Our target is a DUF2007 domain-containing protein from Hyphomonadaceae, possibly just one domain of it. The binding site spans helices, strands and loops, and mixes acidic side chains with hydrophobic patches.

Here is the target: MEEIIRTNNAVELSVIDTRLTEAGIEHVVLDGFTSGMEGSIGAIPRRVLVFSEDKAAALALIEDVLKGE

And here is the starting binder, an antibody Fv: VH: QVQLVQSGAEVKKPGSSVKVSCKASGYTSNNFGINWVRQAPGQGLEYLGIISMYDGKTNYNEKFKGRVTITADKSTSTAYMELSSLRSEDTAVYYCAQGLMWKDGLVLNFDVWGQGTMVTVSS VL: DVVMTQSPLSLPVTLGQPASISCRSSQSLVHSELGNLLYWFQQRPGQSPRRLIYQATLRDSGVPDRFSGSGSGTDFTLKISRVEAEDVGVYYCMQVIQFPPTFGQGTKLEIK

Predicted complex (target, then binder):
């Protein structure tokens, strides 16, 4: 699977999830909390992954979110 | 819009088999999995297994291994769950649910569900 | 298998009041890459389950903001800030840290 975006913005994540789900593109959200050994404070943004074959379609669906970063 | 549509209700005798279908529509690709979950009347939810619509790989709950077979027809985007040697305790609603096979044998998501198929096993 | 324990199993609530449902796991649900692998589902009478919360805290698309998930490790909570008539149904937690996925027993929410 390949990363299409990193974001801690809950509104952006919701938009991405909605668009990918409506298009039938399975995706996984990696949680930035895994970067902290002791940490309740994650420094790494959440990452959204899709299958390699779906990456181009996924990027097209979220192009406006990507450019607005 | 993505959706999962299941076959109709079934009434079966003990010792027979049942095969439930789950047709997926509205997906961009076949890079997803179909999970199967059942619910006996008035009871909780119980997981059966998954098939990848991409490569046909399966993973079964050990409790049902040997009695459950999950297959897929990629040309029609349809998954099938067959349960053999039926008993009265197999009476349940059987659901399919969209999912994902992750590395290390994990299954994720369960974000889209079929309408359910009632299977009644009675003598 | 990971055992998931919900409490309460029956939850009568007055309209407009808060509700809280507890879910405990027999082992940690923390994944090194995926965070807390716990889902919450709502099953309205006569309907299929609907995913409300994933990764313990993230609301699904279209889920009202009166629903919130919290917790980590082995202790998780689903809260409804103001219960509405449409919230009647059974709520399930489910773990996906270890195959096979397993569900809590369910919590039946009723309006009293």
């Amino acid at each position: 699977m390949e990363e299409i975006i990193r974001t801690n913005n809950a509104v952006e994540l919701s938009v991405i999830d909605t668009r990918l789900t409506e298009a039938g593109i399975e995706h996984v959200v990696l949680d930035g909390f895994t970067s902290g050994m002791e940490g309740s404070i994650g420094a790494i943004p959440r990452r959204v992954l899709v299958f390699s074959e779906d990456k181009a379609a996924a990027l097209a669906l979220i192009e406006d979110v990507l450019k607005g970063e | 819009q993505v959706q999962l549509v299941q076959s109709g209700a079934e009434v079966k005798k003990p010792g027979s088999s049942v095969k439930v279908s789950c047709k997926a529509s509205g997906y961009t690709s076949n890079n997803f999995g179909i999970n199967w979950v059942r619910q006996a009347p008035g009871q909780g939810l119980e997981y059966l297994g998954i098939i990848s619509m991409y490569d046909g790989k399966t993973n079964y709950n050990e409790k049902f291994k040997g009695r459950v077979t999950i297959t897929a027809d990629k040309s029609t985007s349809t998954a099938y769950m067959e349960l053999s040697s039926l008993r009265s305790e197999d009476t349940a609603v059987y659901y399919c649910a969209q999912g994902l096979m992750w590395k290390d044998g994990l299954v994720l998501n369960f974000d889209v569900w079929g309408q359910g198929t009632m299977v009644t096993v009675s003598s | 298998d990971v055992v998931m324990t919900q409490s309460p199993l029956s939850l009568p609530v007055t309209l407009g009041q808060p509700a809280s449902i507890s879910c405990r796991s027999s082992q940690s649900l923390v994944h090194s890459e995926l965070g807390n692998l716990l889902y919450w589902f709502q099953q309205r009478p006569g309907q299929s389950p609907r995913r409300l919360i994933y990764q313990a805290t993230l609301r699904d698309s279209g889920v009202p903001d009166r629903f919130s998930g919290s917790g980590s490790g082995t202790d998780f909570t689903l809260k409804i800030s103001r219960v509405e008539a449409e919230d009647v149904g059974v709520y399930y937690c489910m773990q996906v840290i270890q195959f096979p996925p397993t569900f809590g027993q369910g919590t039946k929410l009723e309006i009293k």

Binder residues carry HC or LC, for heavy or light chain, and numbering runs sequentially along each chain. Every structure and outcome we discuss is computed from a model of the interface, and none is measured.

We begin with HC W102Y, in CDR-H3, where the tryptophan rests against target M1, V28 and L30. This substitution is expected to weaken the complex, so the tryptophan stays. The candidate has no reliable placement on the target, and a single ring may simply cover too little of that hydrophobic patch.

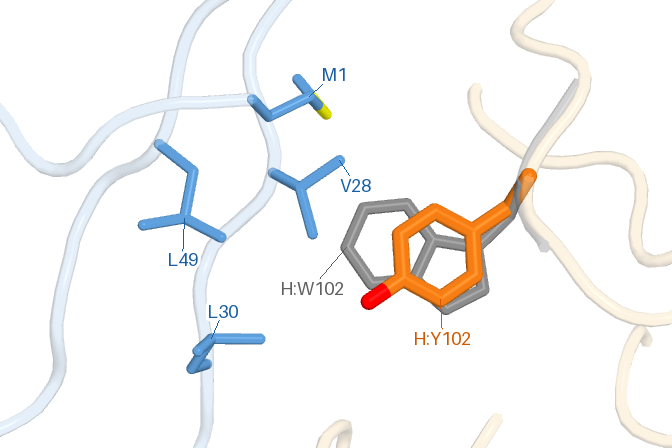
HC W102Y is overlaid on the earlier pose, with the old side chain gray, the new one orange, and target M1, V28, L30 and L49 blue. Each close-up shows one of several predicted models, with close polar atoms joined by dashes; the description keeps to bonds found in a majority of the models.

Next is HC Y54N, in CDR-H2, where the tyrosine only grazes target E53. Predicted binding improves, making this the best design so far. The asparagine makes no consistent contact, and a backbone hydrogen bond from LC S32 to target T34 disappears, so the contacts don't explain the gain.

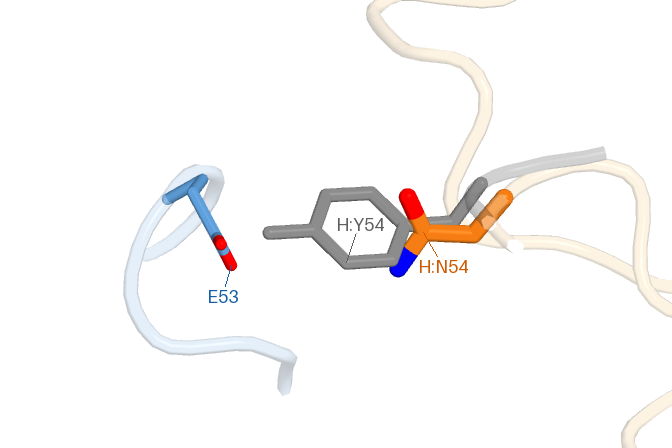
HC Y54N is shown beside target E53.

Now take LC G35K, in CDR-L1, where the glycine brushes target D31 and T34. In the model, this candidate falls far behind the best design so far. No convincing bound arrangement emerges. Lysine's charge might suit an acidic neighbor, but there is probably little room for a long side chain.

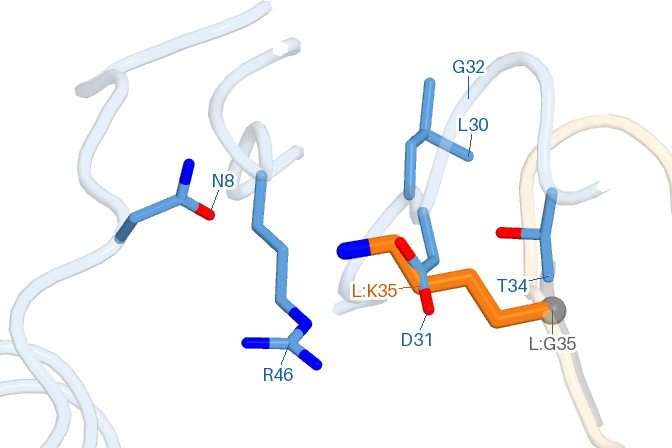
LC G35K is overlaid on the earlier pose, near target L30, D31, G32 and T34.

With HC N31R we move to CDR-H1, where the asparagine lies against target F51. We get a stronger predicted complex and carry the substitution forward. Arginine keeps that contact and reaches target E53, packing against it and forming a salt bridge. These additions plausibly outweigh HC L100 losing touch with target F51.

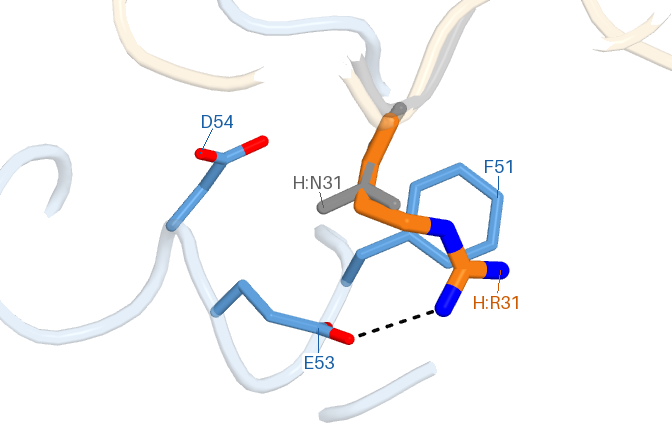
HC N31R appears with target F51, E53 and D54.

Back in CDR-H3, HC L100Y replaces a leucine that sits against target V28. Predicted binding declines sharply. The model cannot place this candidate with confidence, perhaps because the rigid aromatic ring is too large for the leucine's space.

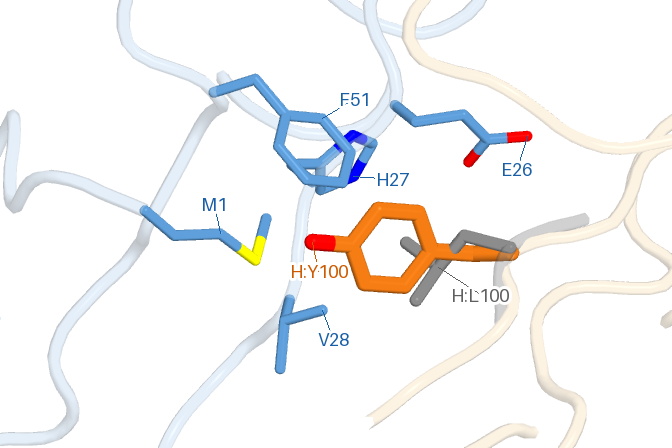
HC L100Y is overlaid on the earlier pose, near target E26, V28 and F51.

HC L100E swaps the same leucine, still against target V28, for an acid. This candidate is predicted to do far worse than the best design so far. The binder adopts a different pose, with the glutamate hydrogen bonding to target N9 and touching target V11. A negative charge probably suits neither the original hydrophobic contact nor nearby target E26.

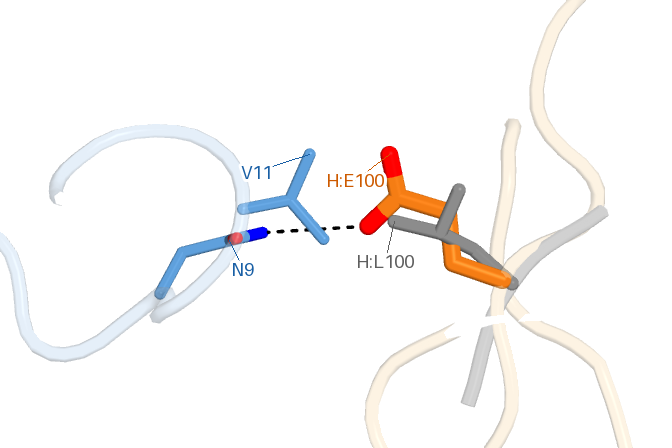
HC L100E is shown with target N9 and V11, the old binder overlaid on the new pose.

Consider HC W102F, with the tryptophan now contacting target M1 and V28. The complex is expected to be much weaker, and no dependable pose is found. Phenylalanine is hydrophobic but, like tyrosine, has only one ring, which suggests that tryptophan's size and shape matter.

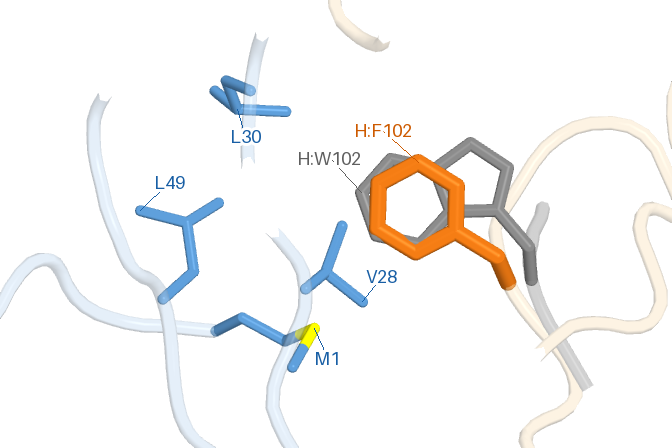
HC W102F is overlaid on the earlier pose, near target M1, V28, L30 and L49.

HC T28I changes a CDR-H1 threonine that touches target I25 and hydrogen bonds to the backbone of target A23, through both its own backbone and its side chain. Modelled binding drops steeply, so we keep threonine. The pose is uncertain, but extra bulk on a side chain branched so near the backbone may disturb the loop's fit.

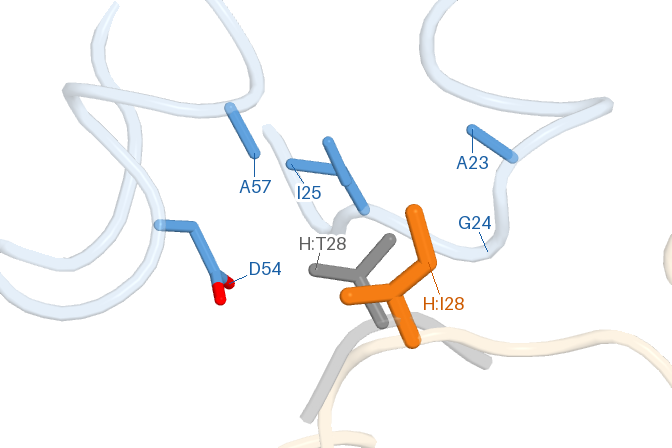
HC T28I appears with target A23, G24, I25, D54 and A57.

HC L100P returns us to the leucine against target V28. The prediction puts it far below the best design so far. Proline touches target E26 instead, and HC G99 and HC N109 lose their hydrogen bonds to that glutamate, although HC G33 gains one. Proline likely distorts the loop while giving up the leucine's hydrophobic fit.

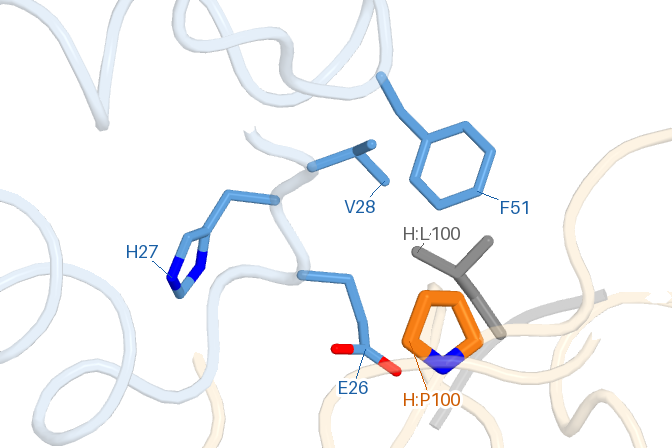
HC L100P is shown with target E26, H27, V28 and F51.

HC Y27F removes the hydroxyl from a CDR-H1 ring lying against target G24. This is expected to leave the complex about as strong, and the tyrosine stays. Phenylalanine makes the same contact, so the ring seems to be what counts.

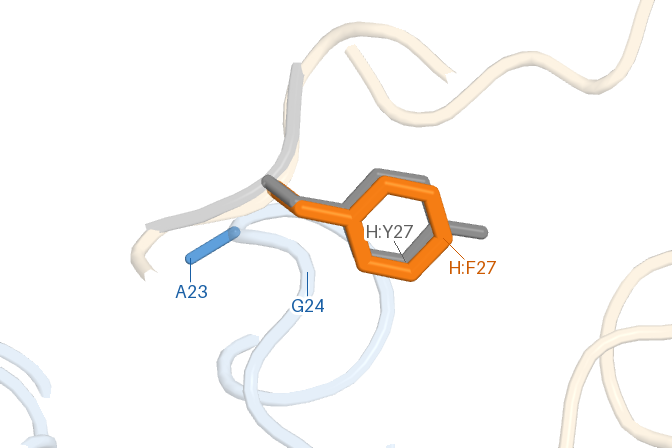
HC Y27F appears beside target A23 and G24.

Over in CDR-L2, LC D60A replaces an aspartate close to another acid, target D17. Predicted binding improves, and this becomes the best design so far. Alanine hardly contacts that acid, so relief of charge repulsion is the likely reason. Elsewhere, HC L100 regains target F51 and LC L58 meets target V29, while HC T28 lets go of target A23 and I25.

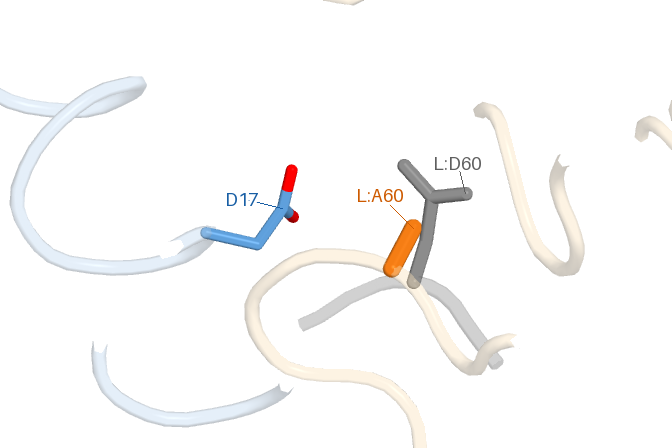
LC D60A is shown beside target D17.

HC G99P alters a CDR-H3 glycine that only skims target E26. The computed result is far worse than the best design so far. Proline's own contact is just as faint, but HC Y27 leaves target G24 and HC S29 loses its hydrogen bond to target D54. Despite some new contacts elsewhere, the constrained backbone may seat the heavy chain less well.

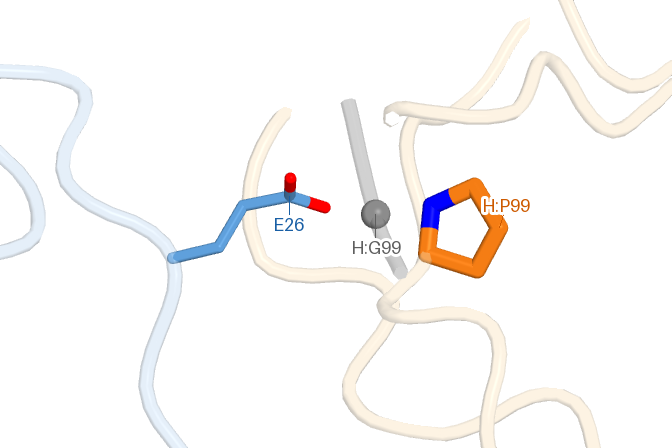
HC G99P appears with target E26.

In the same loop, HC D111P replaces an aspartate that touches target T21 and sits near the like charge of target E26. It is expected to strengthen the complex, so we carry it forward. Proline keeps the contact without the charge, which probably explains the gain. HC T28 also recovers its hydrogen bonds to target A23 and adds one to target G24, though HC V2 and HC F32 lose some packing.

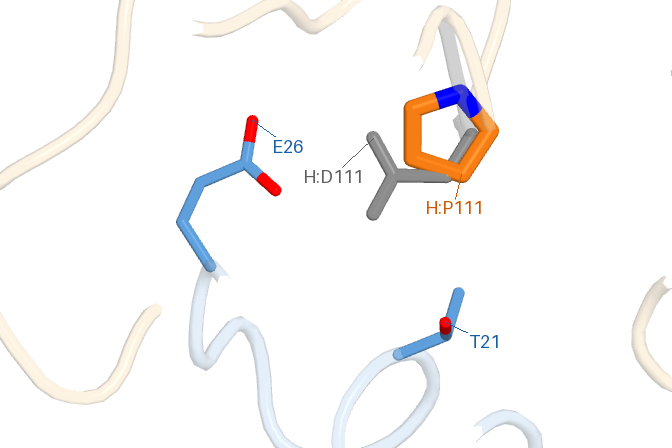
HC D111P is shown with target T21 and E26.

HC T28Y revisits that threonine, now bonded to target A23 and G24 and touching target I25. Predicted binding holds about steady, and we retain threonine. Tyrosine loses the bonds to target A23, keeps the other contacts, and reaches target D54 and A57. That added packing may compensate, and tyrosine lacks isoleucine's branch next to the backbone.

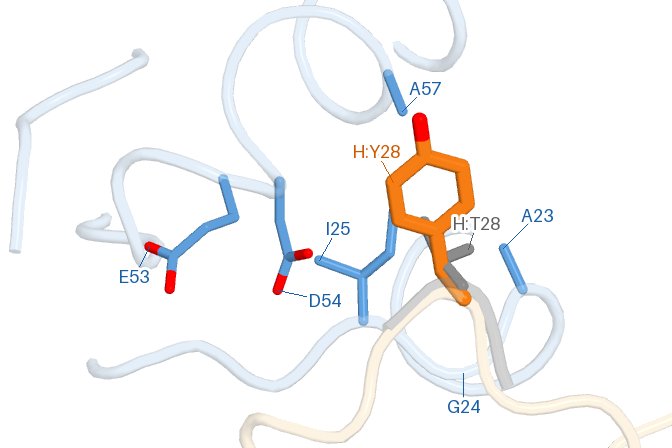
HC T28Y appears with target A23, G24, I25, D54 and A57.

HC R31H changes the arginine that lies against target F51 and forms a salt bridge with target E53. In the model it roughly matches the best design so far, so arginine stays. Histidine touches both residues and hydrogen bonds to the glutamate, suggesting that a salt bridge is not essential here.

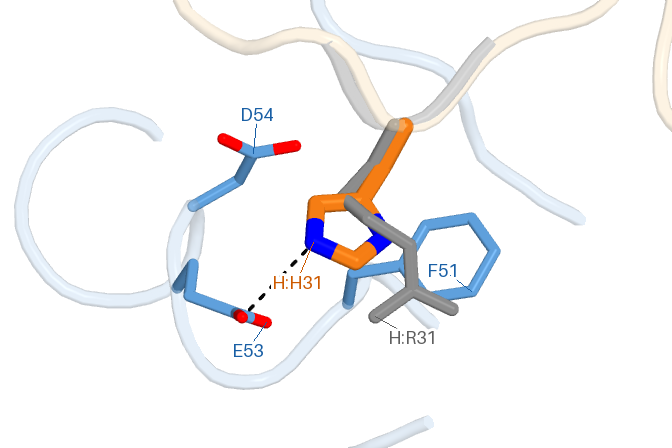
HC R31H is shown with target F51, E53 and D54.

The best design overall therefore combines HC N31R, HC Y54N, HC D111P and LC D60A. It is predicted to bind far better than the start, with a confidently modelled interface.

Here is its sequence: VH: QVQLVQSGAEVKKPGSSVKVSCKASGYTSNRFGINWVRQAPGQGLEYLGIISMNDGKTNYNEKFKGRVTITADKSTSTAYMELSSLRSEDTAVYYCAQGLMWKDGLVLNFPVWGQGTMVTVSS VL: DVVMTQSPLSLPVTLGQPASISCRSSQSLVHSELGNLLYWFQQRPGQSPRRLIYQATLRASGVPDRFSGSGSGTDFTLKISRVEAEDVGVYYCMQVIQFPPTFGQGTKLEIK

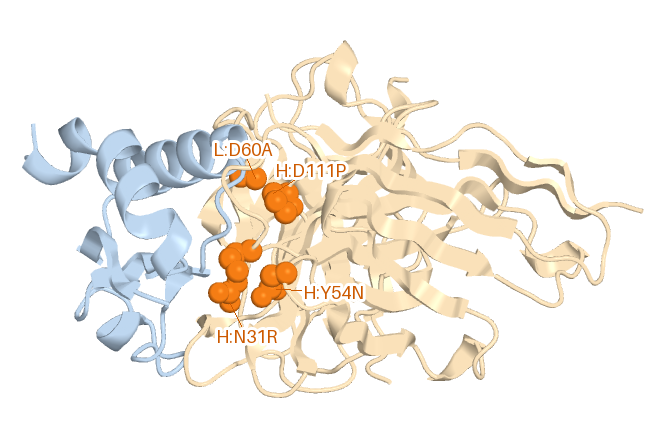
The whole final complex shows the target in pale blue, the binder in pale orange, and side chains that differ from the start as orange spheres.

So what does this target want from a binder? The predictions favor a hydrophobic center, with tryptophan at HC 102 against target M1 and V28, and leucine at HC 100 against target F51. Around it, they favor hydrogen bonds from HC Q98 and HC N109 to target E26, and from HC T28, LC E33 and LC Q55 to the target's backbone. HC 31 does best with arginine or histidine reaching target E53, HC 27 accepts tyrosine or phenylalanine, and HC 28 tolerates tyrosine but not isoleucine.

The predictions also favor uncharged residues over aspartate at LC 60 and HC 111, next to the target's acids. They argue against shrinking HC W102, putting tyrosine, glutamate or proline at HC 100, stiffening HC G99 with proline, or replacing LC G35 with lysine.